The site on the phospholipase D-like domain-containing protein DpdK posed a mixed chemical problem. A helix rich in small and aliphatic side chains lay among loops bearing glutamates and arginines, so a binder had to cover a greasy surface while accommodating charges of both signs. The starting design was a 75-residue minibinder. All structures and effects described here were computed, and none was confirmed by experiment.

Target sequence: MTRSARTIRISEQTRIRVAPVLRAVLLSEMLAPSPLIWLVSPWITDIDVIDNSAGEFDAVFGDESITVCRLSDALARINTAGAHIRIVTRPDNHNAPFLHRLKAMAPQGRLKVIQAPEIHEKTLCGQEWLLTGSMNFTIRGMTVNDEAVTYIQGGREPGQARIDLERRWEGAT

Starting binder: HSDLLRDFLDDARQLVEELRKIQNTDEIVRILREFAERHGFDDFEVEPFSDDPKSLLRQFLVDFLFYVEEKRRKR

Here is the predicted structure of the unmutated complex.
């Protein structure tokens, strides 16, 4: 039985912004975590990803509700909920604040950080979904429109991306 | 508006716990369709993207949250 892939192109032409899609993905993962999430990007800033100042997302955050959720906060909660997280990024001081904050919060043994000097890939991938394209996970990437960012549910692409990432980075340090 | 989202997410937490016990994806899809309808989203489509119950629930949540955001932008 083959199920259809669903694809959402994020661009000025479709008038779909990446920030709402990223927010929805992270909230859904907090409620129903994938077994494994890959985050691959040359540069990562610990951006604000969920604005909960009005309390709209309290049900997702539970007893430890937060007013503004950064990317590191979201990933740490997803990791605590059971997801293994693997991050591939360049060994650049730009990434250090995000990585240090995430490492301080995430359970030991389910977080792996791989530093690779020449990566150009920009991918967030979980079980049967994939967010991929030309934008980094930075303030600029969240606000500058455009360039082929694609969100995919189902189909072959998410599983193939996971397999490719495992082949490329499995065993790396 | 924000009250609808809060009410949806409160109910969605309970839904996650109830769906953990269900292995039949057709039943999960039916429950998700009823859930969407109950929250006033008659034109929201629930499609079976996966045979994995958690993946179906996760993708439903993403689709619903995105749908709500699109409705908000058009106000």
């Amino acid at each position: 039985m083959t199920r259809s892939a669903r694809t959402i192109r994020i661009s000025e032409q479709t008038r779909i912004r990446v920030a709402p899609v990223l927010r929805a993905v992270l909230l859904s993962e907090m409620l129903a975590p994938s077994p494994l999430i890959w985050l691959v990007s040359p540069w990562i800033t610990d951006i604000d990803v969920i604005d909960n100042s009005a309390g709209e997302f309290d049900a997702v955050f539970g007893d430890e509700s937060i007013t503004v959720c950064r990317l590191s906060d979201a990933l740490a909660r997803i990791n605590t909920a059971g997801a293994h997280i693997r991050i591939v990024t360049r060994p650049d001081n730009h990434n250090a604040p995000f990585l240090h904050r995430l490492k301080a919060m995430a359970p030991q043994g389910r977080l792996k950080v791989i530093q690779a000097p020449e990566i150009h890939e920009k991918t967030l991938c979980g079980q049967e979904w994939l967010l991929t394209g030309s934008m980094n996970f930075t303030i600029r990437g969240m606000t500058v429109n455009d360039e082929a960012v694609t969100y995919i549910q189902g189909g072959r692409e998410p599983g193939q991306a996971r397999i490719d990432l495992e082949r490329r980075w499995e065993g790396a340090t | 508006h924000s009250d609808l989202l809060r009410d949806f997410l409160d109910d969605a937490r309970q839904l996650v716990e109830e769906l953990r016990k269900i292995q039949n994806t057709d039943e999960i899809v039916r429950i998700l369709r009823e859930f969407a309808e109950r929250h006033g989203f008659d034109d929201f489509e629930v499609e079976p993207f996966s045979d994995d119950p958690k993946s179906l629930l996760r993708q439903f949540l993403v689709d619903f949250l995105f749908y709500v955001e699109e409705k908000r932008r058009k106000r």

Each variant was made from the working design, the best binder up to that point, and mutations always refer to the binder.

## Variant 1: position 58

R58→Q was expected to reduce affinity sharply. The arginine, on the binder's third helix, had formed a salt bridge with target E29, hydrogen-bonded to the backbone of A32 and Q127, and rested against S28 and S34. Glutamine, shorter and neutral, traded that network for contacts with target W129 and Q153, apparently a poor exchange. The starting design stayed.

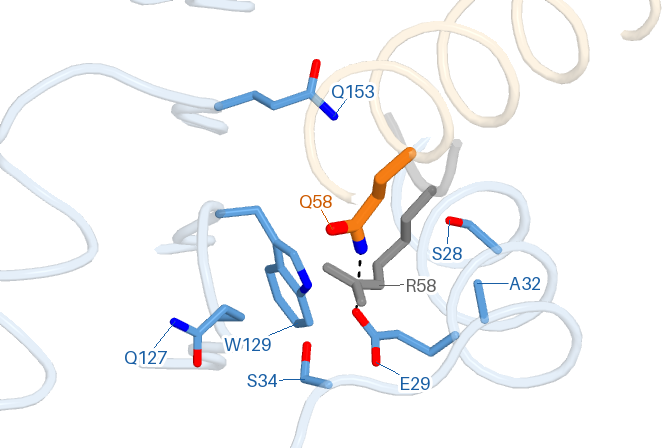
R58→Q near target E29, A32, Q127 and W129, with the old side chain gray, the new one orange and target residues blue. Only one of the repeated predictions is pictured each time, with dashes for its possible hydrogen bonds; a bond that most other predictions lack is treated as absent in the text.

## Variant 2: positions 58 and 59

R58→L with Q59→V gave a large predicted loss and was discarded. Leucine lay against target W129 without any of arginine's polar bonds, while valine preserved the contact with target Q153. The mutations were not separated, but the previous variant suggested that losing R58 could suffice.

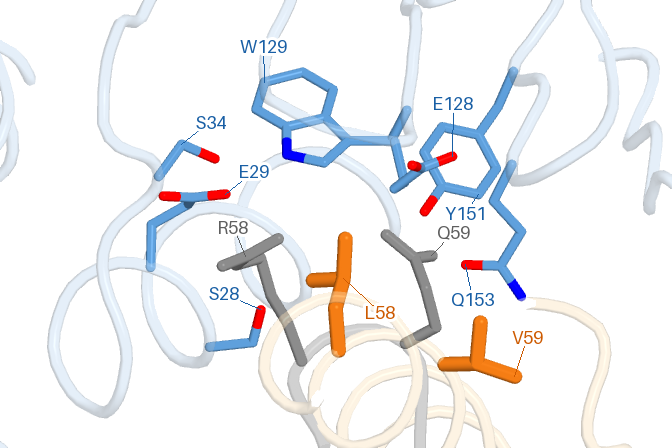
R58→L and Q59→V beside target E29, W129 and Q153.

## Variant 3: position 54

K54→A left predicted affinity essentially unchanged. Lysine had only grazed target A32 and P33, and alanine still brushed A32, so there was probably little to lose. The working design retained K54.

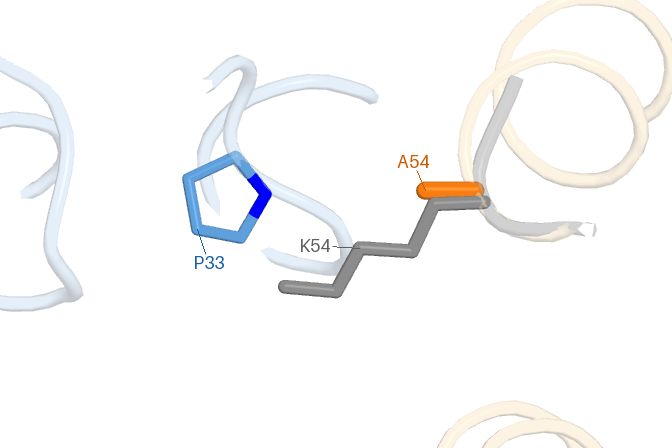
K54→A next to target P33.

## Variant 4: position 66

F66→L was expected to enhance affinity. On the third helix, phenylalanine had contacted target I16 and V21, whereas leucine settled against P20, V21 and A24. The smaller, branched side chain may have fitted this nonpolar turn of the target helix better than a flat ring. This variant became the working design.

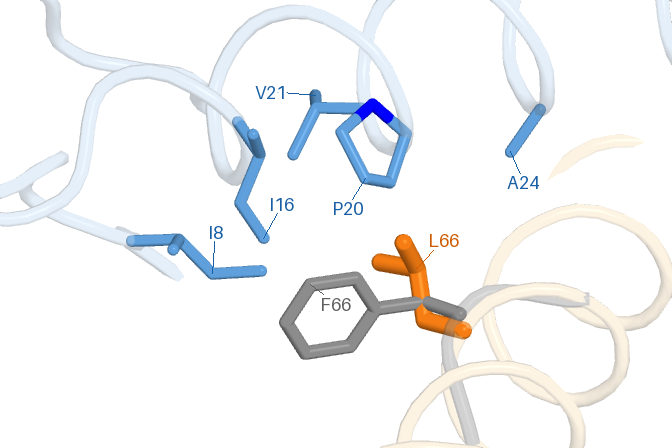
F66→L among target I16, P20, V21 and A24.

## Variant 5: positions 2 and 55

Together, S2→T and S55→I were expected to hurt. Neither residue at position 2 held a steady target contact. Isoleucine leaned on target Q127 and E128 but gave up serine's hydrogen bond to E128, and binder S50 lost its bond to that glutamate too. Those losses may have contributed, although an unfavorable approach of binder D52 to E128 also disappeared. Both mutations were dropped.

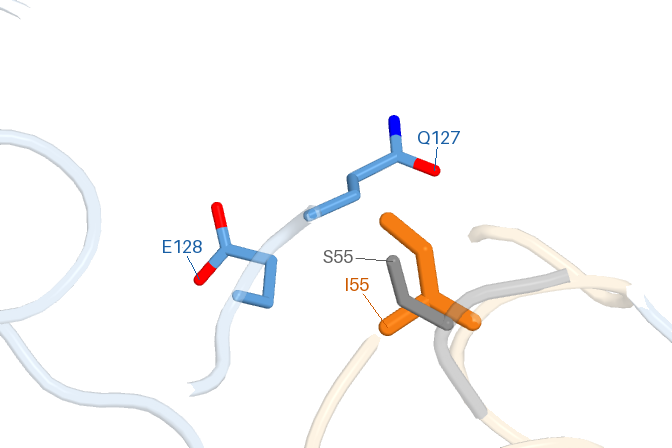
S55→I beside target Q127 and E128.

## Variant 6: position 5

L5→I made no appreciable difference to predicted binding and was not kept. From the first helix, either isomer lay against target E56 and F57, suggesting that this contact tolerated a change in branching.

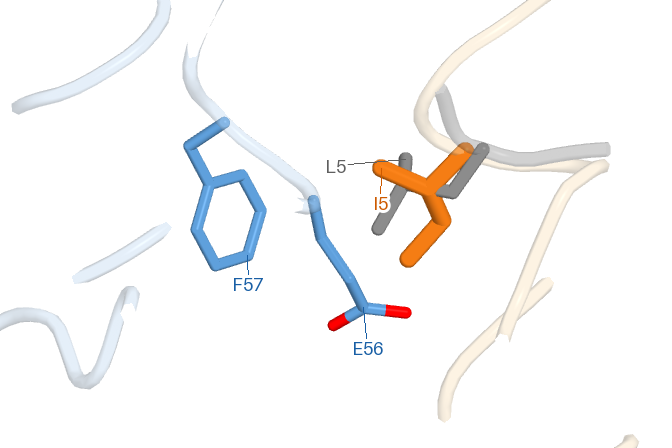
L5→I against target E56 and F57.

## Variant 7: positions 49 and 61

Combining F49→W with L61→R brought a large predicted loss. The loop phenylalanine had rested on target G154, while tryptophan scarcely reached target S4 and R6. Arginine kept leucine's contacts with target S28 and L31 and added a hydrogen bond to S28, but placed a charge beside nonpolar L31. Binder S50 also lost its bond to target E128. Either mutation could have been responsible, and neither was retained.

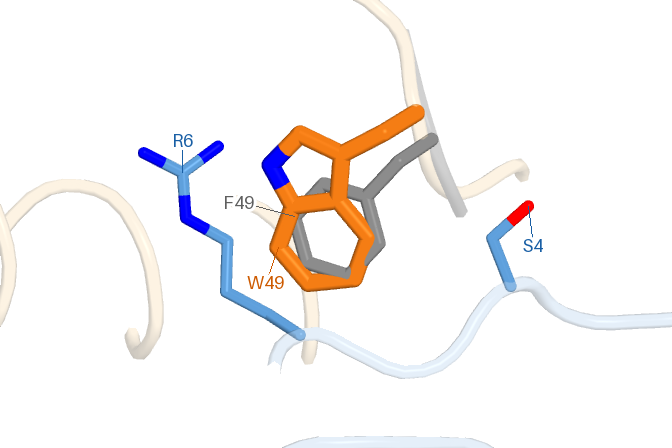
F49→W near target S4 and R6, with the old binder superimposed on the new pose.

## Variant 8: positions 10 and 16

D10→E with V16→I was expected neither to help nor to hurt. Both acids touched target A59, and isoleucine made fuller contact with target L31 than valine had. The extra packing brought no evident benefit, so the working design stood.

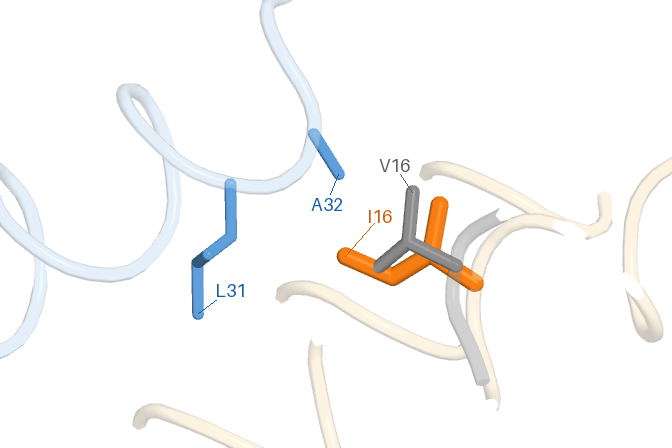
V16→I beside target L31 and A32.

## Variant 9: position 6

With R6→Y, predicted affinity held steady. The binder's arginine had hydrogen-bonded to the backbone of target A54, and tyrosine instead lay against D58 and A59. One interaction perhaps compensated for the other. The mutation was not adopted.

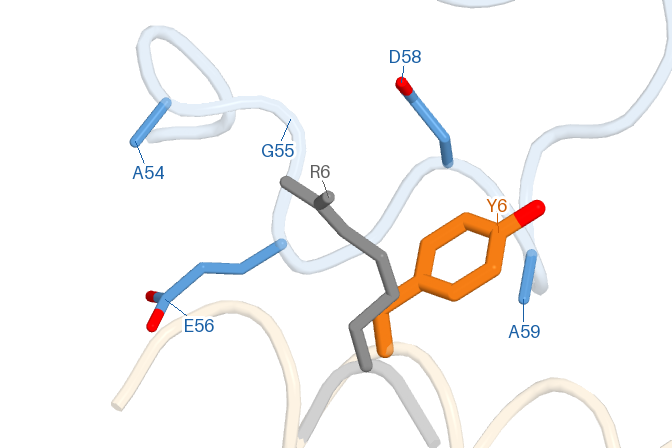
R6→Y near target A54, D58 and A59.

## Variant 10: positions 55 and 63

S55→V plus D63→A produced no clear predicted change and was set aside. Valine contacted target Q127 and E128 without serine's hydrogen bond, and binder S50 again lost its bond to E128. Alanine surrendered a salt bridge with target R6 and a hydrogen bond to Q153. New bonds from binder D52 and R58 to target Q127 may have compensated, along with relief of the repulsion between D52 and target E128.

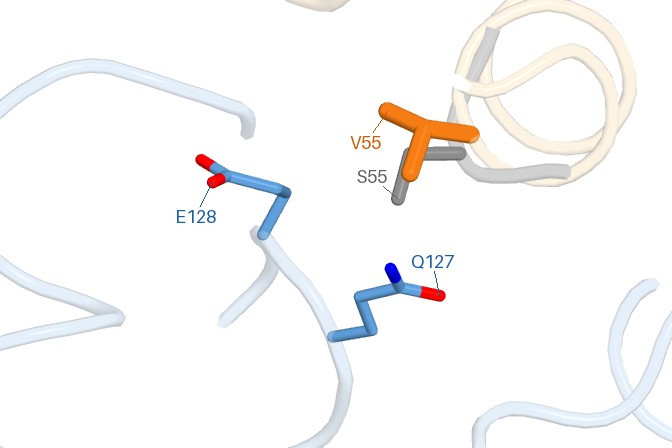
S55→V alongside target Q127 and E128.

## Variant 11: positions 13 and 62

R13→Y with V62→D was expected to reduce affinity greatly. Tyrosine lost arginine's bond to the backbone of target A59 but touched L31, A59 and V60. Valine had nestled among target A24, V25 and Y151, whereas aspartate hydrogen-bonded to S28 and Y151. Stripping water from a carboxylate in that nonpolar patch was a plausible cost, though it was not tested alone. The pair was rejected.

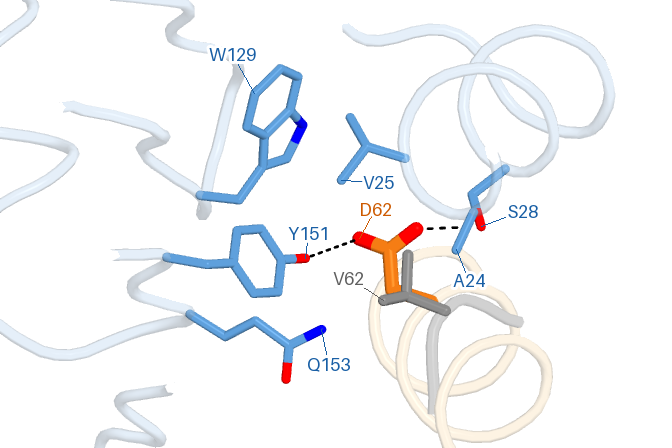
V62→D among target A24, V25, S28 and Y151.

## Variant 12: positions 57 and 69

L57→F and E69→L were jointly predicted to be neutral. The new phenylalanine reached target L31 and A32, where leucine had only skimmed A32. Position 69 lost its salt bridge with target R23 and its contact with P20. The effects may have cancelled, or both may have been small. Neither mutation was carried forward.

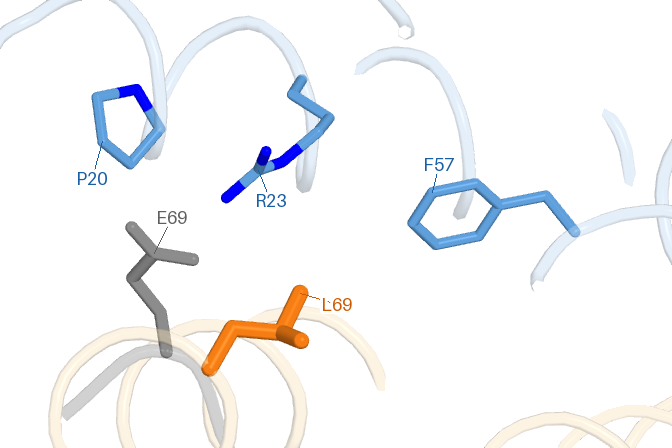
E69→L near target P20, R23 and F57.

## Variant 13: position 65

L65→I was expected to leave affinity about where it was. Both side chains covered target A24 and L27, which suggested that aliphatic bulk of either shape would serve. Leucine remained.

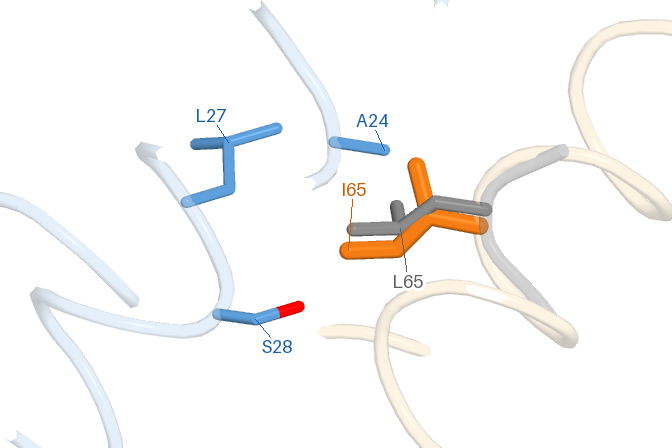
L65→I against target A24, L27 and S28.

## Variant 14: positions 59 and 60

Q59→R with F60→L yielded a predicted gain. Arginine preserved glutamine's packing and hydrogen bond with target Q153 and added contact with target R6, despite their like charges. Position 60 had no steady target contact before or after. Meanwhile, binder D63 lost its bond to target Q153, and binder R58 its contact with target S34. The contacts did not readily explain the gain, and neither mutation could be credited alone. Both entered the working design.

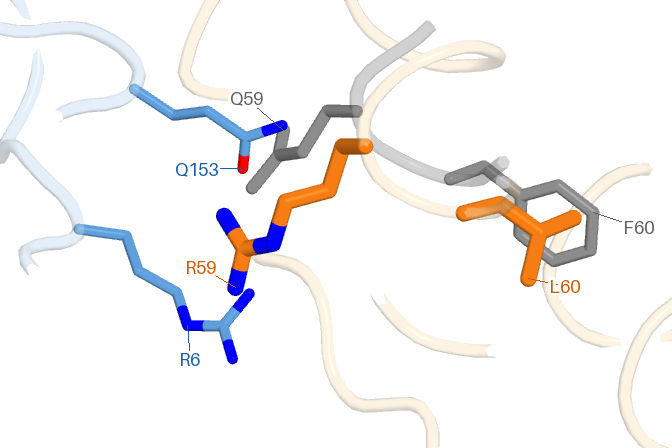
Q59→R and F60→L with target R6 and Q153.

## Variant 15: position 2

S2→T alone had no notable predicted effect and was not kept. Serine had just brushed target E56, and threonine found no steady partner. This pointed to S55→I as the likelier cause of the loss in variant 5, although the working design had changed since.

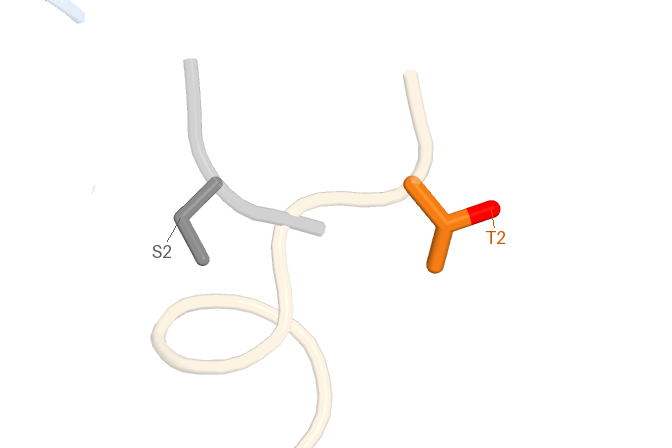
S2→T with the old binder superimposed on the new pose and no target residue near enough to draw.

## What the predictions favored

The best design carried Q59→R, F60→L and F66→L. It was expected to bind more strongly than the start, and its interface was modelled with confidence.

Final binder: HSDLLRDFLDDARQLVEELRKIQNTDEIVRILREFAERHGFDDFEVEPFSDDPKSLLRRLLVDFLLYVEEKRRKR

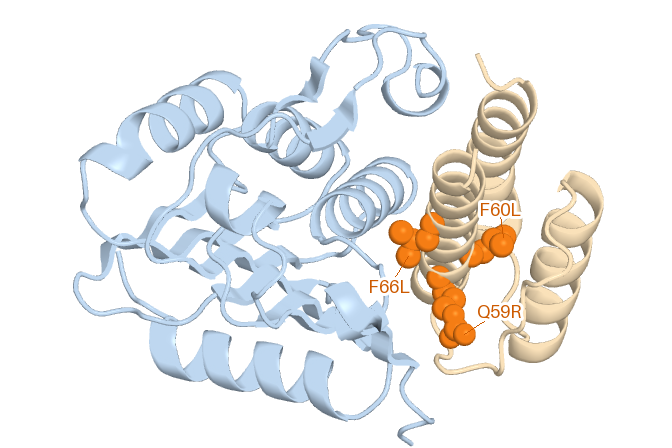
The final complex, with the target pale blue, the binder pale orange and the side chains changed by Q59→R, F60→L and F66→L as orange spheres.

The predictions favored an aliphatic face on the binder's third helix, with L61, V62, L65 and L66 covering the target helix from P20 to L31. Leucine was preferred to phenylalanine at 66. On the first helix, L5 and L9 covered the patch around target F57, and isoleucine was tolerated at binder positions 5 and 65.

The clearest polar preference was arginine at 58, reaching target E29 and the nearby backbone. Arginine at 59 was favored in combination with leucine at 60. The salt bridges from binder D63 and E69 appeared dispensable in the pairs tested, and positions 2, 6, 10, 16 and 54 accepted the substitutions tried.

The predictions argued against replacing R58. More tentatively, since the evidence came from paired mutations, they disfavored isoleucine at 55, tryptophan at 49, and charged side chains at 61 or 62 within the nonpolar face.